# A minibinder against a LAGLIDADG homing endonuclease domain

An arginine on one of the target's strands stood at the centre of this site, touched by both a strand and a helix of the starting binder. The target was a bacterial homing endonuclease LAGLIDADG domain-containing protein, and the binder was 63 residues long. Structures and outcomes alike were computed, not measured in an assay.

Target sequence: MGHYLAGFTDGEGSFNVSFRKRGDYAMPWKVSLCFNVSQRERIVLTLFEQHLKCGTMRSRADGVWYYEVNNFTAIIENVIPFFDRFGFLSVKKQRDFAKFKQIARLIQEGRHLSREGIEEILEIRRDMNDGGAMRRKYSDDSILESFEVRESSETARQAPDVLNLADDTVRSA

Starting binder: MDLSGWYKIHYWSGGKEFEVYVSRELNVVIIPKKGTLTLEAEELEEIVYRAQEDAEYEIRAEQ

A model of the two together, with the target as the first chain:
Amino acid sequence: MGHYLAGFTDGEGSFNVSFRKRGDYAMPWKVSLCFNVSQRERIVLTLFEQHLKCGTMRSRADGVWYYEVNNFTAIIENVIPFFDRFGFLSVKKQRDFAKFKQIARLIQEGRHLSREGIEEILEIRRDMNDGGAMRRKYSDDSILESFEVRESSETARQAPDVLNLADDTVRSA
Amino acid sequence: MDLSGWYKIHYWSGGKEFEVYVSRELNVVIIPKKGTLTLEAEELEEIVYRAQEDAEYEIRAEQ
């Protein structure tokens, strides 16, 4: 089963590194690691949950299901050891997984808590998933520039031309 | 409650089943399939973040 799931991940799986704004922290960015697999059928994704012993499944209105692991402890203790044991055949997935592990190690070391560490993580991520630009919410430059803007001009230059404000309206009903 | 036009995501996590609805303004409603839903704070944060990200993606794709 392990080699089957590794083969499935080779075709349908993704290792992602994303950034979230944190408006009330000294470090304004949270680095989030995610392993996911998408499929139109939920039943195949239940095999990932059963064998990795972690993760969440969700479906969107378009009928596509996602199996995801977002919890950092589960990535370190379940996902990474699983794919270390059951390796990928494709060079692209081997490379993306190696970079994902490299970033996970930096997070374990607390490197994500400094500007210099964030720069290092962004450098590693740059080549993951063929650059990944179509799916990334924030550009590398915008993340890095957020550390510099505090000193010179914080309001006029950041006025939005479009009504997509990054406003902090995350609320539960 | 009328949730027509909201982006609906169906969730399955740790034996719990629930639906998450996201408005175009990114307001969130969570409806468990049965009873009450107990979530750790970090788990709730992840669910809300992913649901809003899915909704934002769909809104952008409409443009």
């Amino acid at each position: 089963m392990g080699h089957y799931l590794a083969g499935f991940t080779d075709g349908e799986g993704s290792f992602n590194v994303s950034f979230r704004k944190r408006g009330d922290y000294a470090m304004p960015w949270k680095v989030s690691l995610c392993f996911n697999v998408s499929q139109r059928e939920r039943i195949v994704l239940t095999l990932f949950e059963q064998h990795l012993k972690c993760g969440t499944m969700r479906s969107r209105a378009d009928g596509v299901w996602y199996y995801e692991v977002n919890n950092f402890t589960a990535i370190i203790e379940n996902v990474i050891p699983f794919f270390d044991r059951f390796g990928f055949l494709s060079v692209k997935k081997q490379r993306d997984f190696a970079k994902f592990k490299q970033i996970a190690r930096l997070i374990q070391e607390g490197r994500h808590l400094s500007r210099e560490g964030i720069e290092e993580i962004l450098e590693i991520r740059r080549d993951m998933n063929d650059g990944g630009a179509m799916r990334r919410k924030y550009s590398d430059d915008s993340i890095l520039e957020s550390f510099e803007v505090r000193e010179s001009s914080e309001t006029a230059r950041q006025a939005p031309d479009v009504l997509n404000l990054a406003d902090d309206t995350v609320r539960s009903a | 409650m009328d949730l027509s036009g909201w982006y609906k995501i169906h969730y399955w996590s740790g034996g719990k089943e629930f639906e998450v609805y996201v408005s175009r303004e990114l307001n969130v409603v969570i409806i468990p399939k049965k009873g009450t839903l107990t979530l750790e704070a970090e788990e709730l944060e992840e669910i809300v973040y992913r649901a809003q990200e899915d909704a934002e993606y769909e809104i952008r794709a409409e443009q």

The binder's first strand paired with the backbone of target Met57 and Ser59, on either side of that arginine, Arg58. Its helix faced target Arg20, Lys30, Arg58, Arg60 and Asn70. Each step made substitutions in the running best and was compared with it, and only predicted improvements were carried forward.

## The periphery and the paired strand

In step 1, when the binder had glutamine in place of Glu56, predicted binding stayed put. The glutamate had formed a salt bridge with target Lys137, whereas the neutral amide found no lasting partner. That bridge to a loop was probably worth little, and the starting design remained the running best.

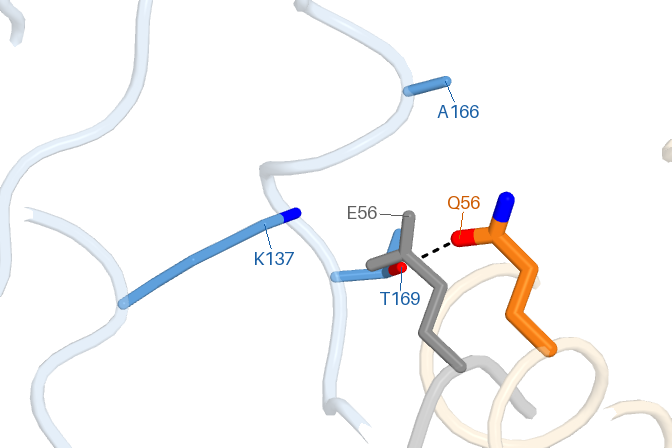
Glutamine (orange) in place of binder Glu56 (gray), with target Lys137, Ala166 and Thr169 in blue. Dashes in these pictures mark polar contacts in a single prediction; the text counts only contacts that most of the models share.

Per the model, binding with methionine in place of Val29 moved neither up nor down in step 2. Neither side chain, on the binder's third strand, kept up a contact with the target. A salt bridge appeared between binder Asp54 and target Arg60 without evident benefit, and valine stayed.

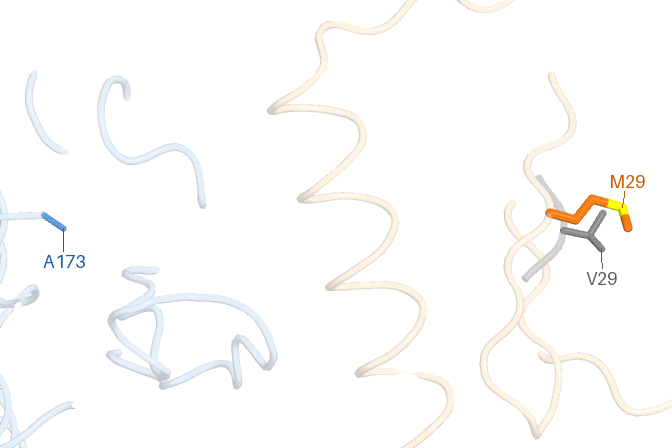
Methionine in place of binder Val29, with target Ala173.

With aspartate in place of Tyr11 and serine in place of Glu42, the step 3 binder was expected to underperform the running best. The tyrosine had lain against target Thr56 and Arg58, while the glutamate, on the helix, only grazed target Asn71. The variant could not be placed reliably on the target. Losing the aromatic ring was a plausible cause, but the substitutions were not separated.

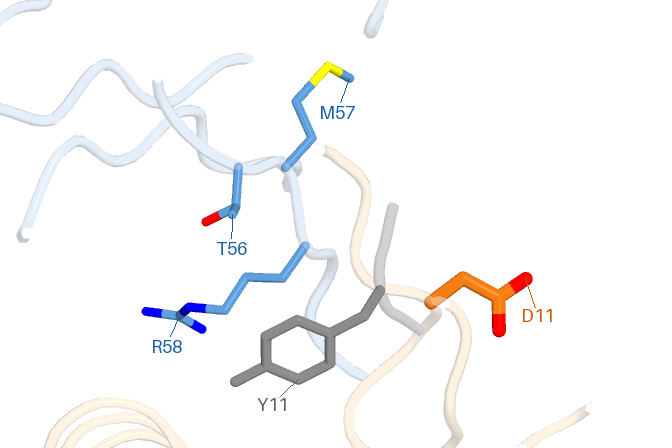
Aspartate in place of binder Tyr11, with target Thr56, Met57 and Arg58.

When step 4 put proline in place of His10 and isoleucine in place of Trp12, predicted binding went up. Both strand positions kept their backbone hydrogen bonds. Proline also rested against target Ser59, and isoleucine took over the packing against target Arg42 and Met57. On the helix, binder Arg50 gained contact with target Arg58 and a salt bridge to target Glu68, while binder Asp54 bridged to target Arg60. Together the substitutions may have seated the whole binder better, and both were kept.

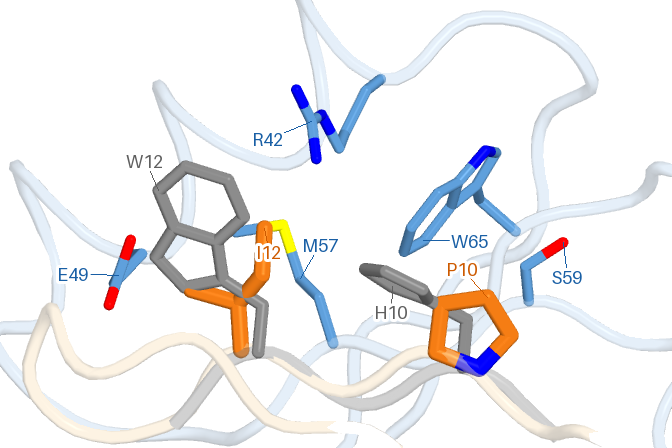
Proline and isoleucine in place of binder His10 and Trp12, with target Arg42, Met57 and Ser59.

In step 5, modelled binding with glutamine in place of Pro10 and glutamate in place of Tyr49 moved downward. Glutamine held the backbone bond to target Ser59 but lost the packing there. On the helix, glutamate traded the ring's contact with target Arg20 for salt bridges to target Arg20 and Arg22. The binder shifted, losing its Ser13 hydrogen bond to target Thr56 and its Glu58 contact with target Ala61. The new charge pairs apparently did not cover those losses.

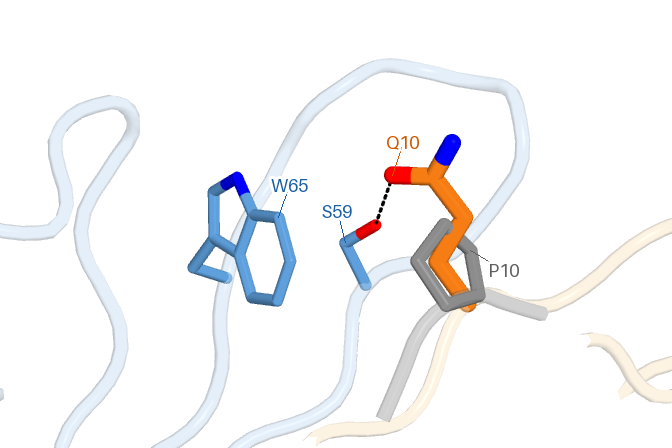
Glutamine in place of binder Pro10, with target Ser59 and Trp65.

## The helix and the target's asparagine loop

With asparagine in place of Glu46 and glutamate in place of Tyr57, the step 6 binder was predicted to outbind the running best. Binder Asn46 replaced a salt bridge to target Arg20 with a hydrogen bond and stayed bonded to target Asn70. Position 57 only brushed target Arg60, before and after. Binder Arg50 let go of target Asn70 and settled against target Glu68. Both substitutions were carried forward, though neither could be credited alone.

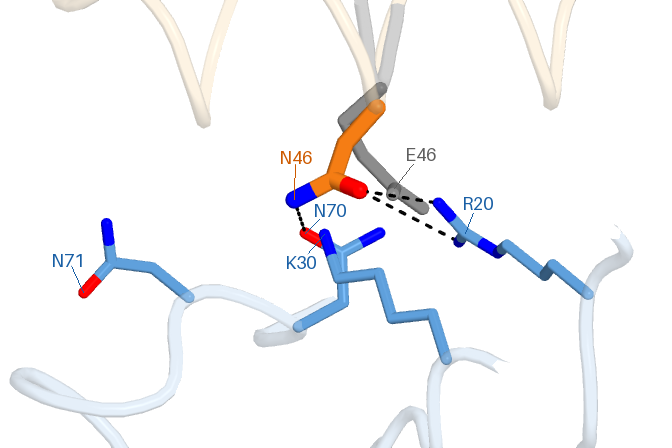
Asparagine in place of binder Glu46, with target Arg20, Lys30, Asn70 and Asn71.

When step 7 put threonine in place of Glu42, predicted binding went down. In the running best, this glutamate lay against target Asn71 and hydrogen-bonded to it and to the backbone of target Phe72. Threonine hardly reached Asn71, and was probably too short to hold the loop.

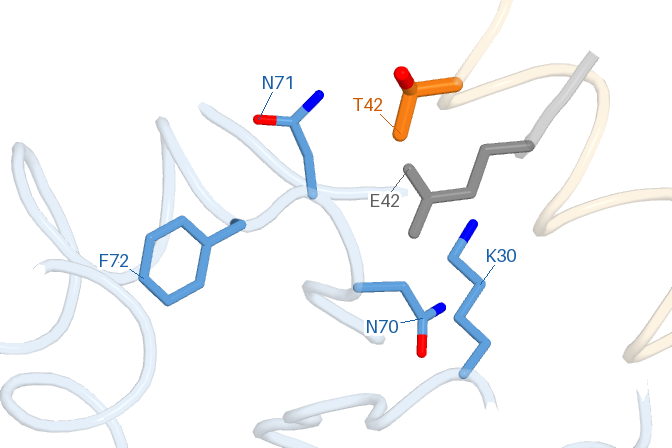
Threonine in place of binder Glu42, with target Asn71 and Phe72.

Per the model, binding with aspartate in place of Glu43 moved sharply upward in step 8. The glutamate had only skimmed target Thr56, but aspartate hydrogen-bonded to target Asn71. Binder Glu40 also bonded to Asn71 and binder Ile47 met Thr56, although binder Glu42 and Asn46 lost their respective bonds to target Asn71 and Asn70. The same charge on a shorter side chain seemed to fit this loop much better, and Asp43 joined the running best.

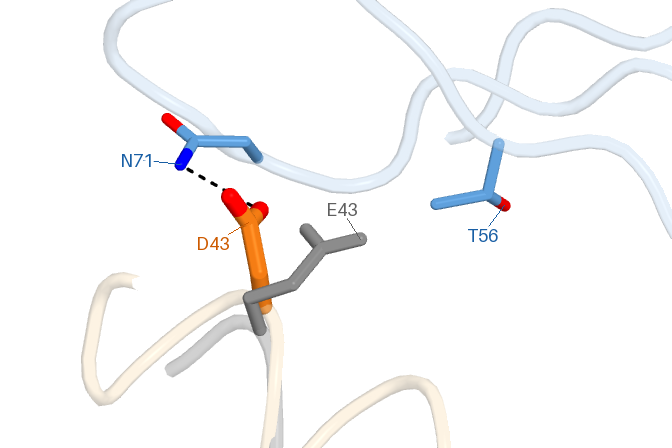
Aspartate in place of binder Glu43, with target Thr56 and Asn71.

## Across the target's sheet and its flanking loops

When step 9 put serine in place of Ile12, predicted binding held level. Serine kept the backbone pairing with target Met57 and exchanged packing against target Arg42, Met57 and Trp65 for a hydrogen bond to Arg42. Binder Glu17 gained a salt bridge to that arginine too. Polar contacts may have offset the lost packing, and isoleucine stayed.

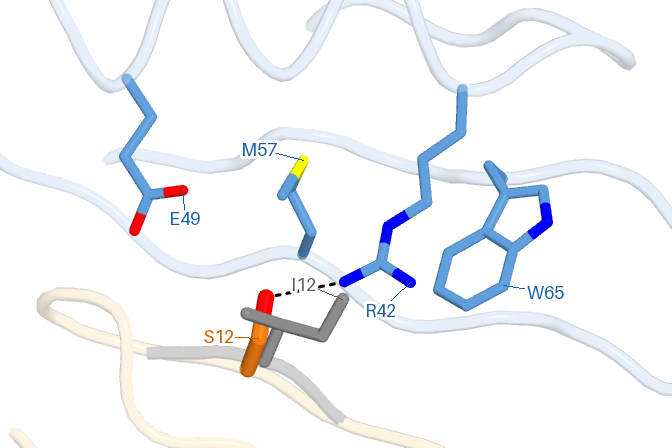
Serine in place of binder Ile12, with target Arg42, Met57 and Trp65.

In step 10, computed binding with asparagine in place of both Arg50 and Glu53 moved downward. Binder Asn50 still touched target Arg58 and hydrogen-bonded to target Glu68 and Asn70, but the salt bridge to Glu68 was gone. Position 53 moved from target Leu165 to Leu163. The missing bridge was a likely cost, though the paired change left that uncertain.

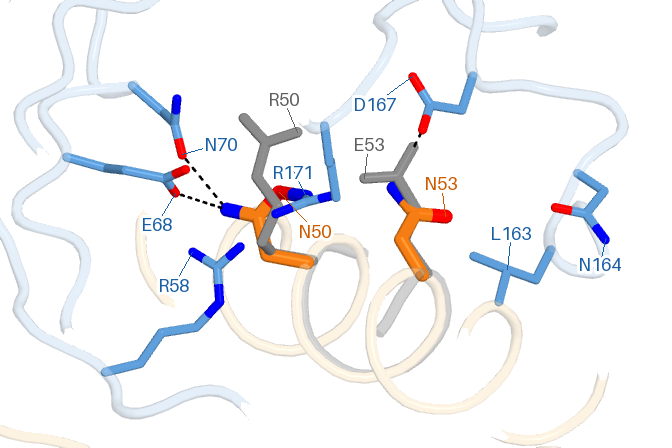
Asparagines in place of binder Arg50 and Glu53, with target Arg58, Glu68, Asn70 and Leu163.

With phenylalanine in place of Glu42 and leucine in place of Asp43, the step 11 binder was expected to fall far below the running best. Phenylalanine still leaned on target Asn71, while leucine barely met target Thr56. Neither side chain could supply the former hydrogen bonds to target Asn71 and the Phe72 backbone, and the contacts of binder Glu40 and Ile47 vanished too. The loop appeared to need polar partners.

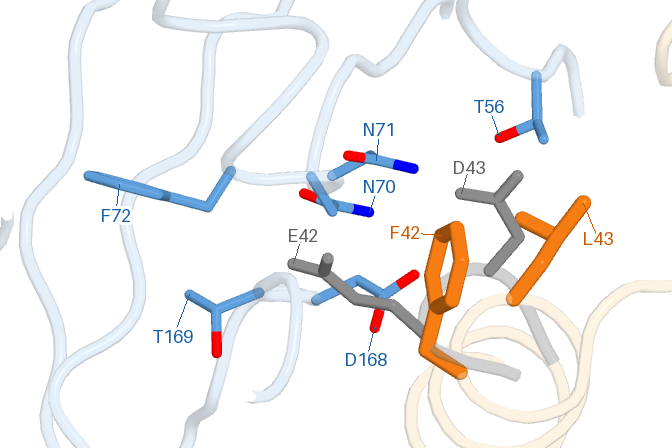
Phenylalanine and leucine in place of binder Glu42 and Asp43, with target Thr56, Asn71 and Phe72.

When step 12 put glutamine in place of Glu45 and histidine in place of Arg50, predicted binding fell. Glutamine gave up salt bridges to target Arg22 and Lys30. Histidine stayed against target Arg58 and bonded to target Asn70, but lost the bridge to target Glu68. Each substitution removed charge pairing from the helix, so either could have been responsible.

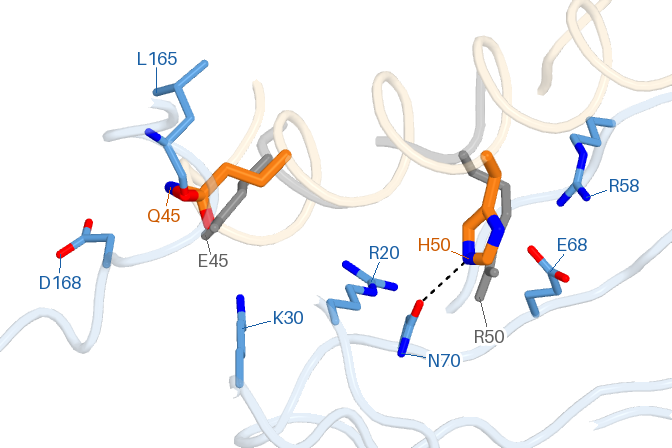
Glutamine and histidine in place of binder Glu45 and Arg50, with target Lys30, Arg58, Glu68 and Asn70.

Per the model, binding with arginine in place of both Glu57 and Glu58 moved downward in step 13. Binder Glu57 had by then formed a salt bridge with target Arg60, and its replacement set a positive charge beside that arginine. Binder Asp54 lost its hold on Arg60 as well, while position 58 still touched target Ala61. Repulsion at this end of the helix was the likely explanation.

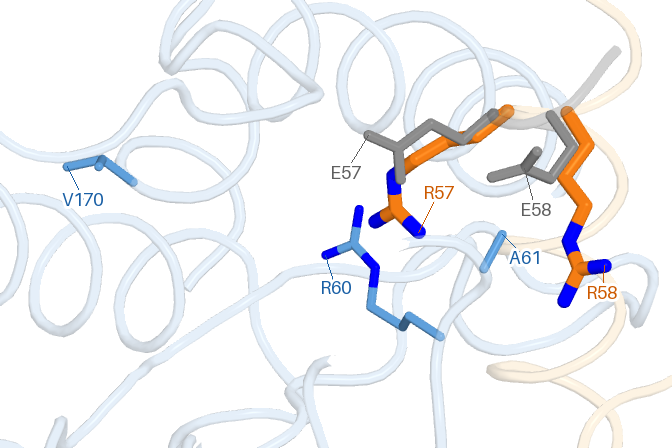
Arginines in place of binder Glu57 and Glu58, with target Arg60 and Ala61.

With glutamate in place of Arg50 and leucine in place of Glu58, the step 14 binder was predicted to trail the running best. Binder Arg50 had sat near the like charges of target Arg20 and Arg58, and glutamate bridged to both. However, it now faced the negative charge of target Glu68, and binder Ile47 left target Thr56. Leucine kept the contact with target Ala61. Pairing with Glu68 may have mattered more than relieving the crowded arginines.

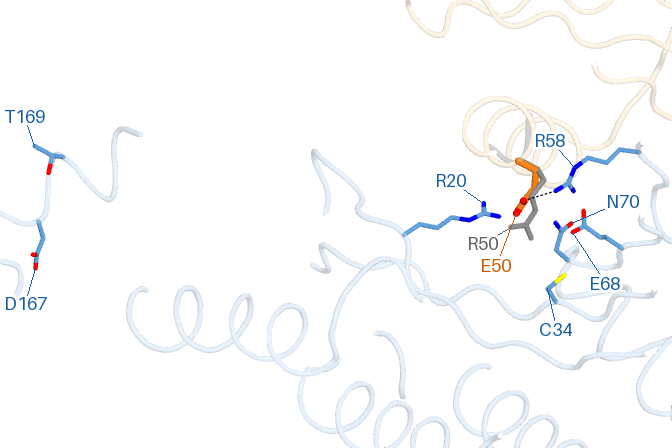
Glutamate in place of binder Arg50, with target Arg20, Arg58 and Glu68.

When step 15 put tyrosine in place of Asn46, predicted binding dropped. Tyrosine stayed against target Asn70 but abandoned the hydrogen bond to target Arg20 for one to target Glu68. The binder shifted, its Arg50 no longer lying against Glu68 nor its Ile47 against target Thr56. Despite new salt bridges elsewhere, the bulky ring seemed to unseat the helix.

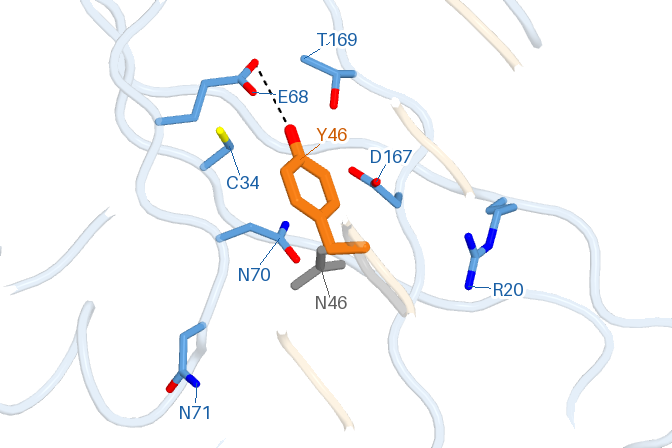
Tyrosine in place of binder Asn46, with target Arg20, Glu68 and Asn70.

## The strand edge and the middle of the helix

In step 16, modelled binding with histidine in place of Ser13 moved upward. Serine had simply rested against target Thr56, whereas histidine hydrogen-bonded to it and to the backbone of target Gly55. Its longer polar side chain probably secured the end of the paired strand, and it was carried forward.

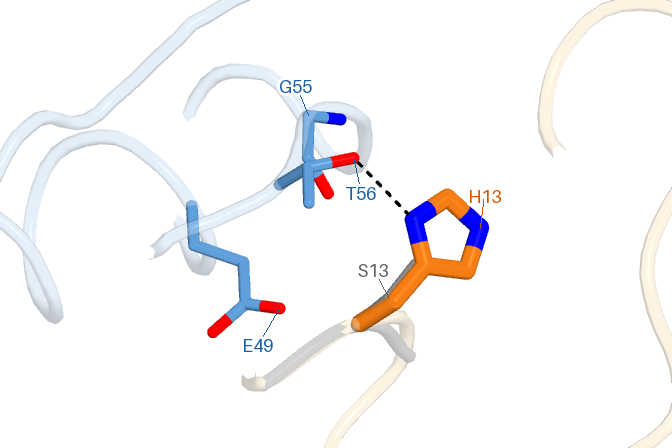
Histidine in place of binder Ser13, with target Gly55 and Thr56.

With tryptophan in place of Ile12 and tyrosine in place of Arg50, the step 17 binder was expected to underperform the running best. Tryptophan preserved the strand contacts and added packing against target Trp65. Tyrosine lay against target Arg58 and Asn70 but offered target Glu68 no salt bridge. That loss matched the other Arg50 replacements, although tryptophan may have contributed.

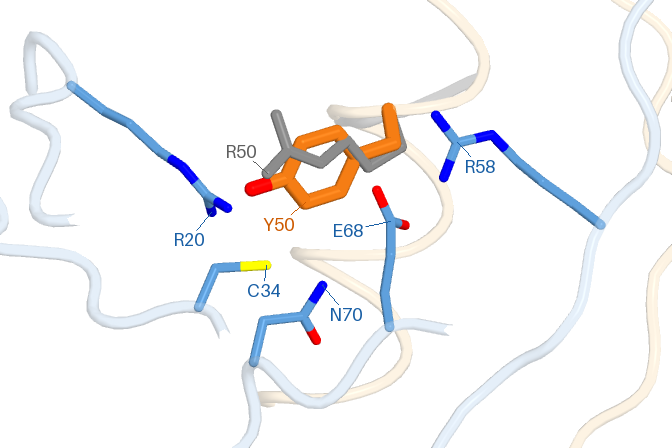
Tyrosine in place of binder Arg50, with target Arg58, Glu68 and Asn70.

When step 18 put leucine in place of Asn46 and tryptophan in place of Glu53, predicted binding fell steeply. Leucine still touched target Asn70 but lost the hydrogen bonds to its backbone and to target Arg20. Tryptophan reached target Ala166 from a position that had lacked a stable partner, and binder Arg50 lost its packing against target Glu68. A nonpolar residue among polar partners at position 46 was a plausible cause, though it was not tested alone.

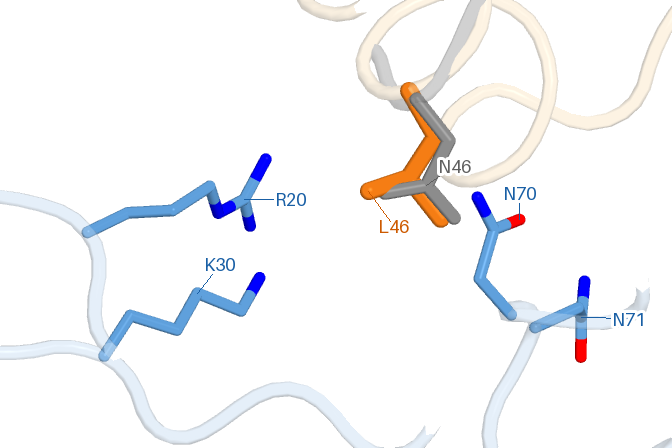
Leucine in place of binder Asn46, with target Arg20, Lys30, Asn70 and Asn71.

## The whole interface

The best design came from step 16 and was predicted to bind far better than the start, with a confidently modelled interface. It carried Pro10, Ile12, His13, Asp43, Asn46 and Glu57.

Final binder: MDLSGWYKIPYIHGGKEFEVYVSRELNVVIIPKKGTLTLEAEDLENIVYRAQEDAEEEIRAEQ

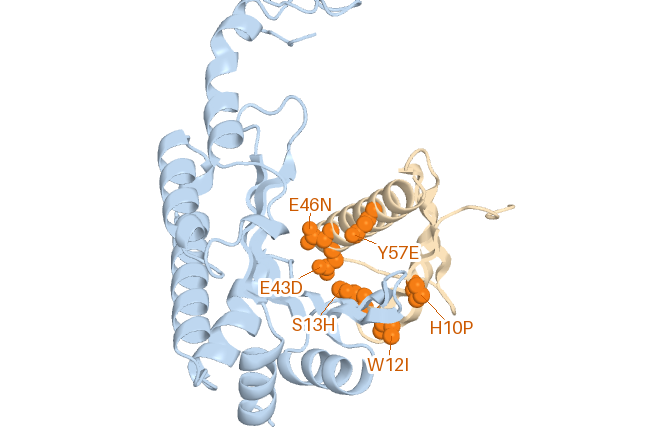
The final complex, with the target pale blue, the binder pale orange and side chains that differ from the start as orange spheres.

The predictions favored a binder strand paired with target Met57 and Ser59, with proline at position 10, tyrosine at 11 over target Thr56 and Arg58, and a hydrogen-bonding histidine at 13. Position 12 accepted either isoleucine or serine. Against the target's Asn70 to Phe72 stretch, they favored polar side chains of particular lengths: a long glutamate at binder position 42, a short aspartate at 43 and a compact asparagine at 46.

Along the rest of the helix, the predictions favored charges matched locally: binder Glu45 with target Lys30, binder Asp54 and Glu57 with target Arg60, and binder Arg50 with target Glu68 despite the arginines nearby. Largely on the evidence of paired substitutions, they disfavored hydrophobic residues at binder positions 42 and 43, bulky or nonpolar ones at 46, acids in place of the tyrosines at 11 and 49, positive charge near target Arg60, and every tested replacement of binder Arg50.